A glutamate on a strand of the archaeal UPF0235 protein GX369_00725 lay at the heart of the site targeted by this nanobody. Around it were loops with nonpolar side chains and a helix bearing arginines.

Target sequence: MALSTVLRTVQGGTEIDIMVTPNAKEPSIGEVDEWRHRLAIKVRAVPSEGRANREVCKLLQDILGQKVEILRGALDRHKTIMVPLEEDEVREKLEEALAQRR

Starting nanobody: DVQLVESGGGLVQPGGSLRLSCAASGRIDSLYMTGWFRQAPGKEREFIGAIGLIFGKTYYALSEYGRFTISRDNSKNTLYLQMNSLRPEDTAVYYCAASDDFAYDQPEEYDYWGQGTLVTVSS

A model of the two together, with the target as the first chain:
Amino acid sequence: MALSTVLRTVQGGTEIDIMVTPNAKEPSIGEVDEWRHRLAIKVRAVPSEGRANREVCKLLQDILGQKVEILRGALDRHKTIMVPLEEDEVREKLEEALAQRR
Amino acid sequence: DVQLVESGGGLVQPGGSLRLSCAASGRIDSLYMTGWFRQAPGKEREFIGAIGLIFGKTYYALSEYGRFTISRDNSKNTLYLQMNSLRPEDTAVYYCAASDDFAYDQPEEYDYWGQGTLVTVSS
């Protein structure tokens, strides 16, 4: 997995670059888009971007075990998420989640 | 439970400034997001902006165009809304809101609400 291209160590934690796709049946983590360097995240059909943002953050919290915040792109499908965890730990948890989704 | 109390509303002339405060008390350690909404007579509750508690990131409705600034004083558990260049269209009851979970621009995402403070912008 090319997760290293979507993760970035910063002061206080790790940034995660994602791309959100609406209208899925269930929230889920998808594959890395290697051209755009973004982790795909699918969410259910939501009538507003606030609900999409809530689903993204709840999904990532479940995977990472920590609350997250949207650093950039709250009104855009291309978002940057911040989590107060070291990059290696974020990568391991995301890899585990990707391995389980088959 | 969490209690939110807004203050600082009142009458202000167009072009003026006003700072609203929202004091939070009770079981506040689990709060994740806090924010401001407003409701003008006959309209739906409108999102102004929010601030996340973990990193302090602020989120604003696009319609604000930079006139409003949200900040938080963690030592006082108080949320602020600085409003500048006020217009008659800003006349509304202003509400502070908070959530134990991620929340953004939808009122139903917020678990706790203050009573509101009236801001009137008039000549």

Every structure and every effect on binding described here was computed, and none was measured. Residues are numbered sequentially along each chain, without an antibody numbering scheme.

In the starting model, L53, I54 and F55 of the binder's CDR2 made backbone hydrogen bonds to that glutamate, E69. CDR1 met target K67 and V68, while CDR3 lay along the target helix carrying R51 and R54. Each trial altered the current lead, meaning the best design up to that point.

Trial 1 made the replacement Q106E in CDR3 and scored about level with the starting design. The glutamine had hydrogen-bonded to target S48, whereas the glutamate formed a salt bridge with target R51. One polar interaction apparently stood in for another of similar worth, and the starting design remained the current lead.

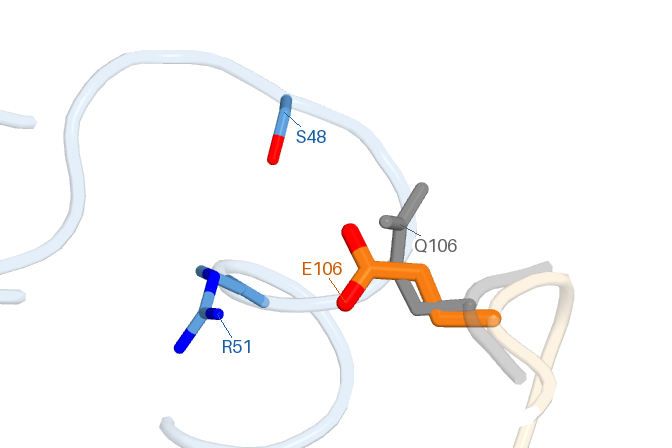
Q106E beside target S48 and R51, with the old side chain in gray, the new one in orange and target residues in blue. These views use one predicted model apiece and draw its polar contacts as dashes; the text counts only contacts that most of the models share.

Trial 2 combined I54R in CDR2 with E109V in CDR3 and came out far behind in the prediction. Binder I54 had rested against target K67 and E69, while E109 had only grazed the target helix. The variant could not be placed reliably on the target. An arginine next to K67 might have been repelled, but the loss could not be assigned to either replacement.

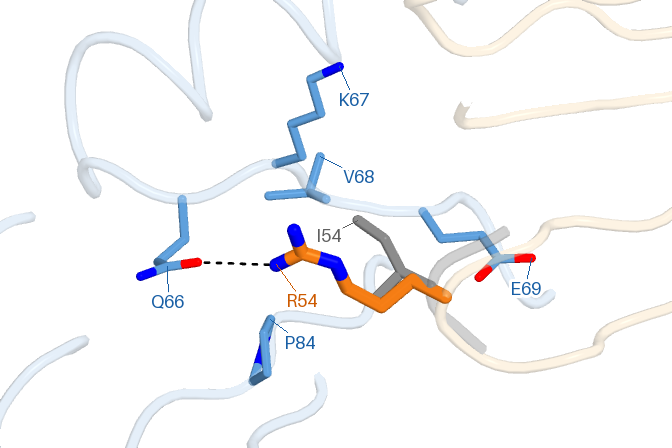
I54R shown with target K67, V68, E69 and P84.

Trial 3, F55L in CDR2, scored far below the current lead. The phenylalanine had covered target E69, M82, V83 and P84, and with leucine no dependable model of the complex emerged. Since leucine is also nonpolar, this patch probably called for the breadth or flat shape of the ring as well.

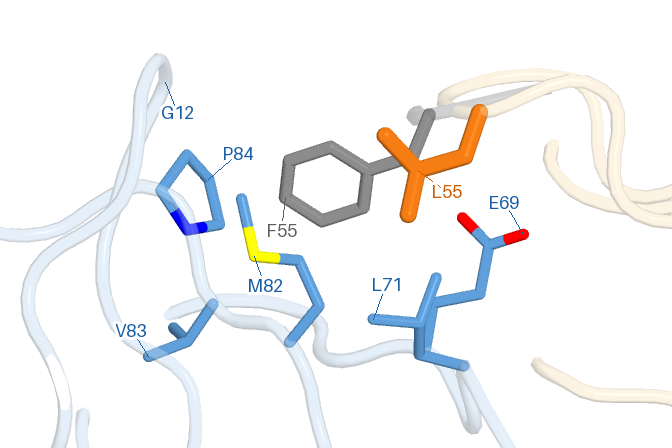
F55L among target E69, M82, V83 and P84.

In trial 4, the CDR3 replacement E109Y came out ahead in the prediction. Where the glutamate had hardly reached the target, the tyrosine lay against target R51 and R54, and binder Q106 also settled onto target G50. An aromatic ring can stack against the long side chain and flat charged tip of arginine, which may explain the gain. E109Y was carried forward.

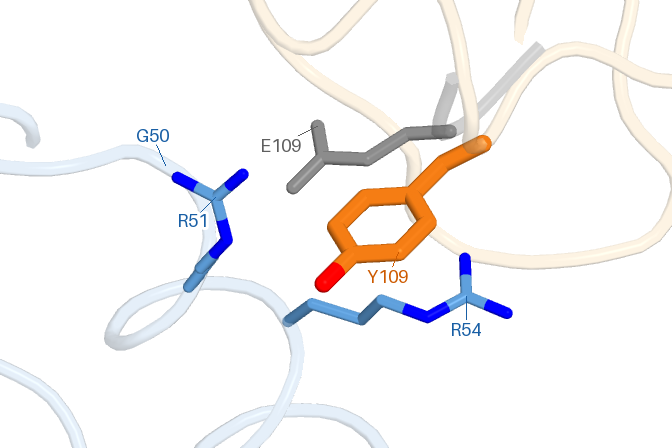
E109Y next to target G50, R51 and R54.

Trial 5 repeated Q106E, now alongside Y109, and scored below the current lead. Here the glutamine had touched target G50 and hydrogen-bonded to R51. The glutamate bonded to target S48 instead, and binder Y104 lost its contact with target A74. The added charge found no salt bridge, so the lost packing seemingly went uncompensated.

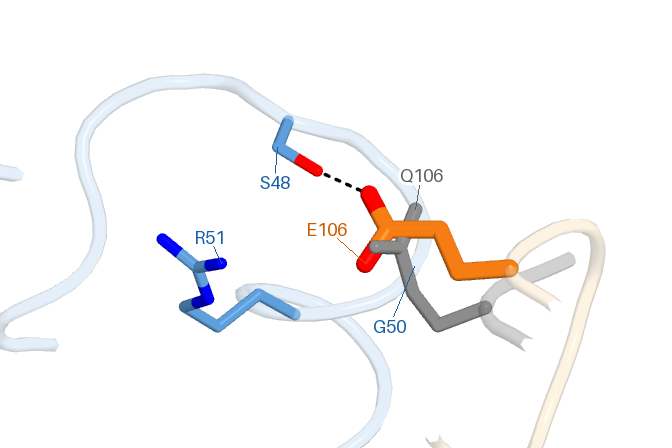
Q106E with target S48, G50 and R51.

With D101V in CDR3, trial 6 fell far behind in the prediction. The aspartate had formed salt bridges with target R54 and K58, while valine merely leaned on R54. Binder F102 also lost its backbone hydrogen bond to R54, and binder Y59 its packing against target I70. In this setting, the aspartate may have helped to seat the surrounding interface.

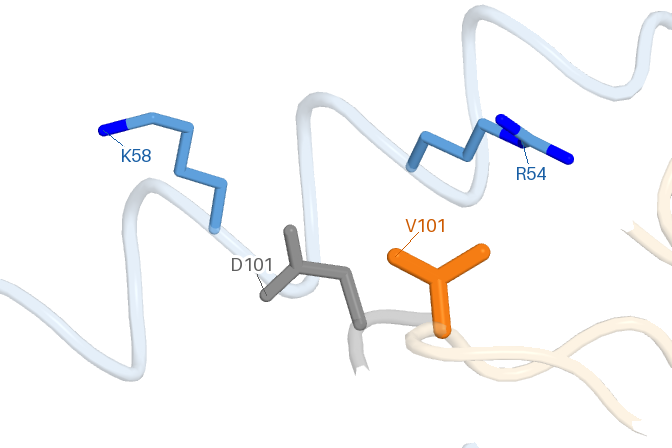
D101V beside target R54 and K58.

Trial 7 paired F55Y in CDR2 with Y109Q in CDR3, and the pair scored far below the current lead. One replacement added a hydroxyl to the ring lying on target M82, V83 and P84, and the other removed the ring lying on target R51 and R54. Either could have been costly, but the modelled complex was too uncertain to show new contacts.

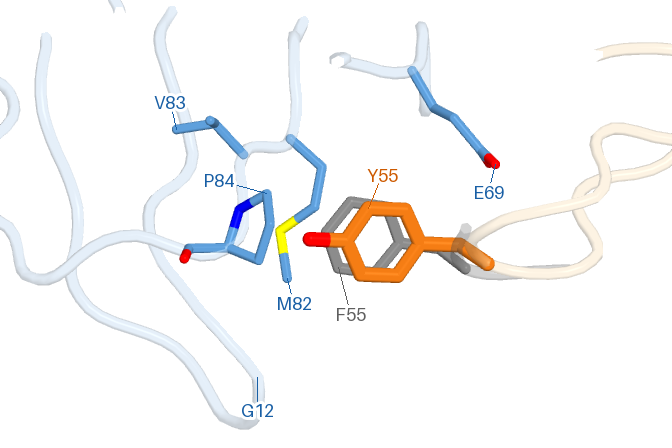
F55Y shown with target E69, M82, V83 and P84.

Y32A, in CDR1, put trial 8 behind in the prediction. The tyrosine had lain along target K67 and hydrogen-bonded to the backbone of V68. Alanine scarcely reached the target, and binder Y59 also came away from target I70. A methyl group was presumably too small to stand in for the ring and its hydroxyl.

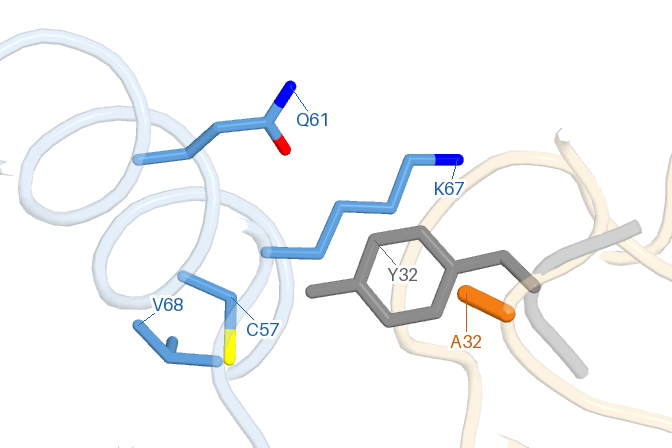
Y32A near target C57, Q61, K67 and V68.

Trial 9 introduced Y109D in CDR3 and scored below the current lead. The aspartate formed salt bridges with target R51 and R54, but it kept the tyrosine's packing only at R54, and binder Q106 lost touch with target G50. Together with trial 4, this suggested that covering the arginines was worth more at this position than matching their charge, perhaps because exposed salt bridges compete with water.

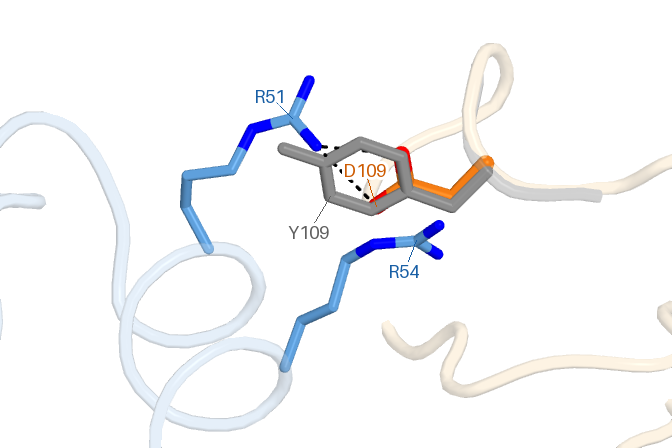
Y109D with target R51 and R54.

Trial 10 tested Y32D in CDR1, which came out far behind in the prediction. Aspartate still touched target K67, but it lacked the hydrogen bond to V68 and brought a negative charge close to target E69. Binder Y104 also lost contact with target G50. Repulsion between the acids plausibly explained why this replacement cost more than alanine had.

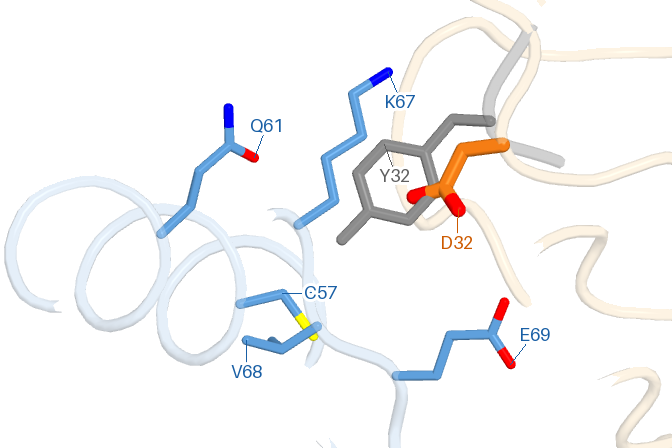
Y32D near target K67, V68 and E69.

Trial 11 joined K57I in CDR2 to Q106E in CDR3 and scored above the current lead. The lysine had touched target L71 and hydrogen-bonded to its backbone. Isoleucine nestled against both I70 and L71 of the target, with a backbone hydrogen bond to E69. Binder E106 kept the contact with target G50 and bonded to S48 in place of R51. Because Q106E alone had set the same lead back in trial 5, the gain probably depended on K57I, whose branched nonpolar side chain suited that strand. Both replacements were carried forward.

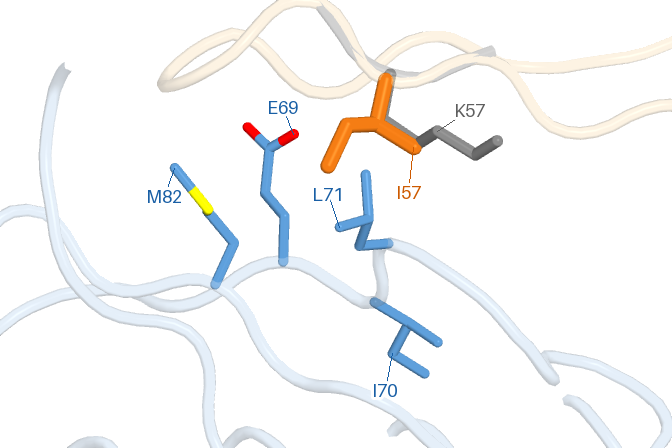
K57I beside target E69, I70, L71 and M82.

In trial 12, the CDR2 replacements F55K and I57D together came out far behind in the prediction. No trustworthy arrangement of the complex was found. Both put a charge where a nonpolar side chain had met nonpolar target surface, around M82 and P84 for the first and at I70 and L71 for the second. Burying charges is generally costly, though their separate effects remained unknown.

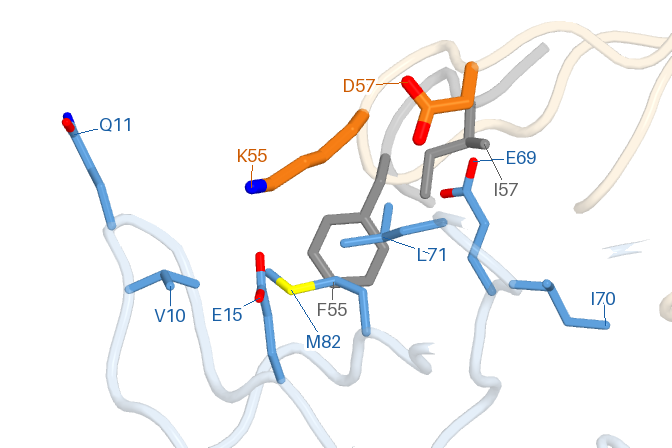
F55K and I57D with target E69, I70, L71 and M82.

Trial 13, D105N in CDR3, left the prediction essentially unchanged. Aspartate and asparagine alike only brushed target G50, so the charge at this peripheral position appeared to matter little. The current lead kept D105.

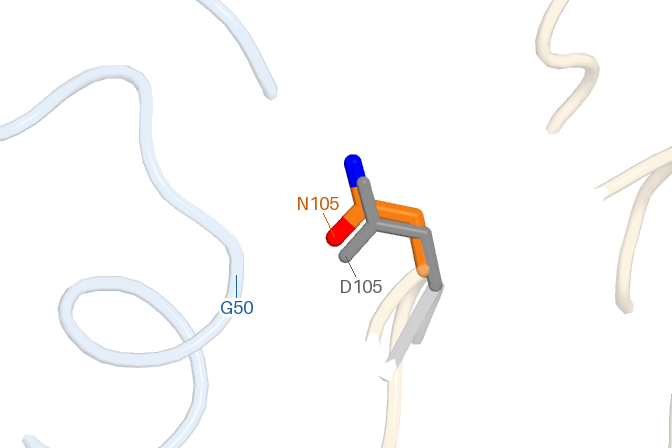
D105N next to target G50.

Trial 14 placed I54E in CDR2 and scored about even with the current lead. Glutamate gave up the isoleucine's packing against target K67 and E69, but it kept the contact with P84 and the backbone hydrogen bond to E69. Binder L31 gained a backbone hydrogen bond to target K67, which may have offset the loss. The replacement was not retained.

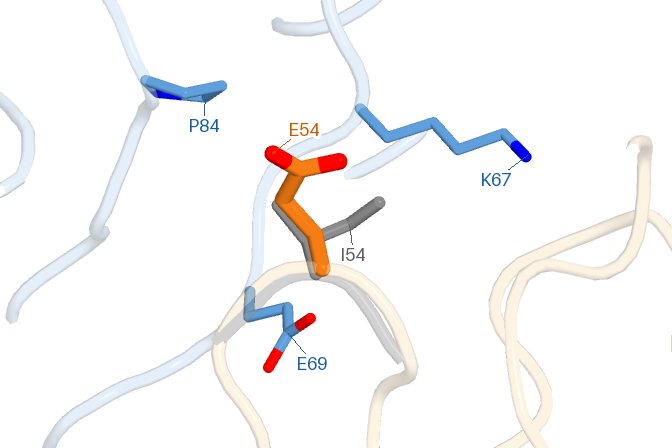
I54E among target K67, E69 and P84.

Trial 15 returned to D101V in CDR3, and this time it came out ahead in the prediction. The aspartate's salt bridge to target R54 disappeared, and valine made no lasting target contact. Binder E106, however, took up a salt bridge with R54 and lay against target R51, while binder Y109 gained a hydrogen bond to R54. In exchange, binder F102 lost its backbone bond to R54, Y104 its contact with target L75, and E108 its salt bridge with target R51.

The lead in trial 6 had lacked both I57 and E106. A reasonable inference was that the aspartate became dispensable once another acid could pair with R54, although firmer CDR2 packing may also have helped. D101V was carried forward.

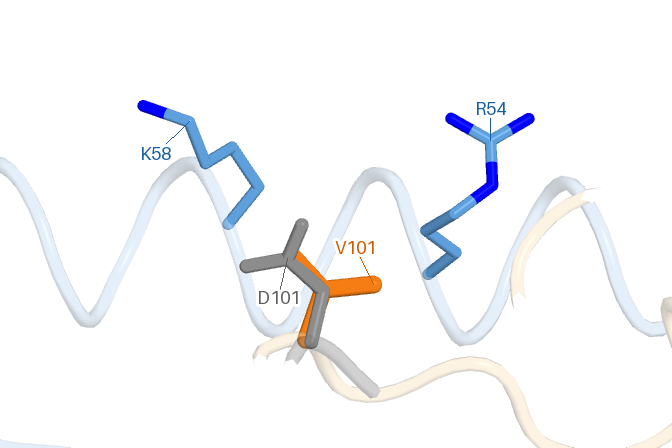
D101V shown with target R54 and K58.

With E106I in CDR3, trial 16 scored on a par with the current lead. Isoleucine preserved the packing against target G50 and R51, but the salt bridge to R54 was lost, as was binder Y109's hydrogen bond to it. Binder V101 now rested on R54. Nonpolar contact seemingly made up the difference, so an acid facing R54 could not fully explain trial 15. E106 stayed in place.

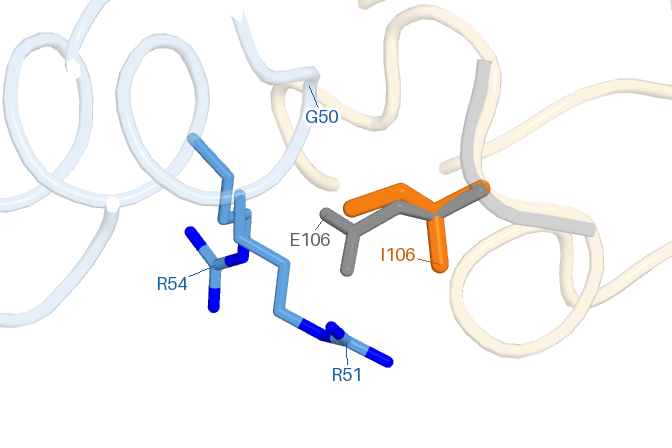
E106I beside target G50, R51 and R54.

Trial 17 combined Y32S in CDR1 with F102P in CDR3 and scored far below the current lead. Serine lost the tyrosine's hold on target V68 and only skimmed K67. The phenylalanine had spanned target N53, C57, E69 and I70, of which proline reached just C57. Binder Y104 shifted from target G50 to N53 and I70, and binder Y109 gained contact with R51, while binder I57 let go of target E69 and I70. Removing the aromatic rings probably left gaps that this rearrangement could not fill, though neither replacement was tested alone.

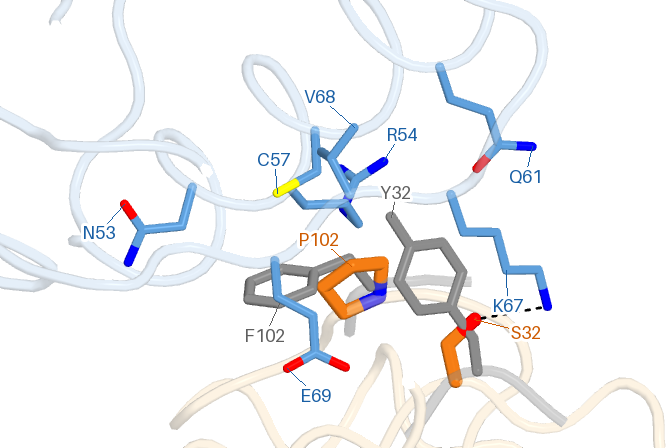
F102P and Y32S with target N53, C57, K67, V68 and E69.

The best design overall was the one from trial 15, carrying K57I, D101V, Q106E and E109Y. It came out far ahead of the starting nanobody in the prediction, and its interface was modelled with confidence.

Final nanobody: DVQLVESGGGLVQPGGSLRLSCAASGRIDSLYMTGWFRQAPGKEREFIGAIGLIFGITYYALSEYGRFTISRDNSKNTLYLQMNSLRPEDTAVYYCAASDVFAYDEPEYYDYWGQGTLVTVSS

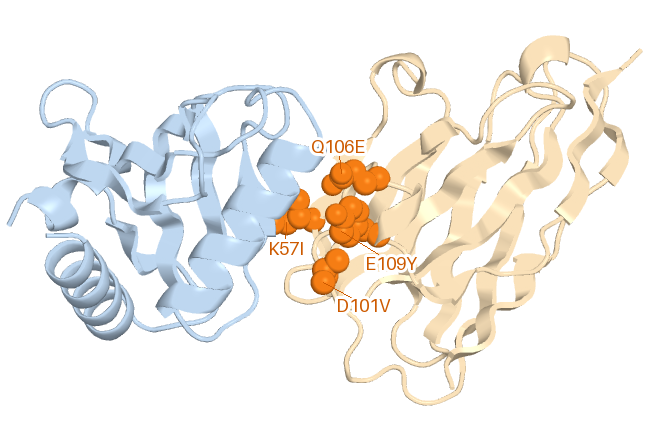
The whole final complex, with the target in pale blue, the binder in pale orange and the side chains that differ from the start as orange spheres.

Overall, the predictions favored a binder that held target E69 through the CDR2 backbone and covered the neighboring surface with nonpolar side chains: phenylalanine at binder position 55 over target M82, V83 and P84, and isoleucine at 57 against target I70 and L71. In CDR1 they favored tyrosine at 32, long enough to lie on target K67 and bond to the V68 backbone. Binder Y59, F102 and Y104 supplied further aromatic packing, although their individual worth was not isolated.

Facing target R51 and R54, tyrosine at binder position 109 was preferred to either acid. Valine at 101 was favored only once I57 and E106 were present, and after that, glutamate and isoleucine served about equally at 106. The predictions disfavored leucine at 55, a small or acidic side chain at 32, and charges at 55 and 57 together. Charge pairing with the target helix paid off in some settings and not in others, so each such change had to be judged alongside the rest of the binder.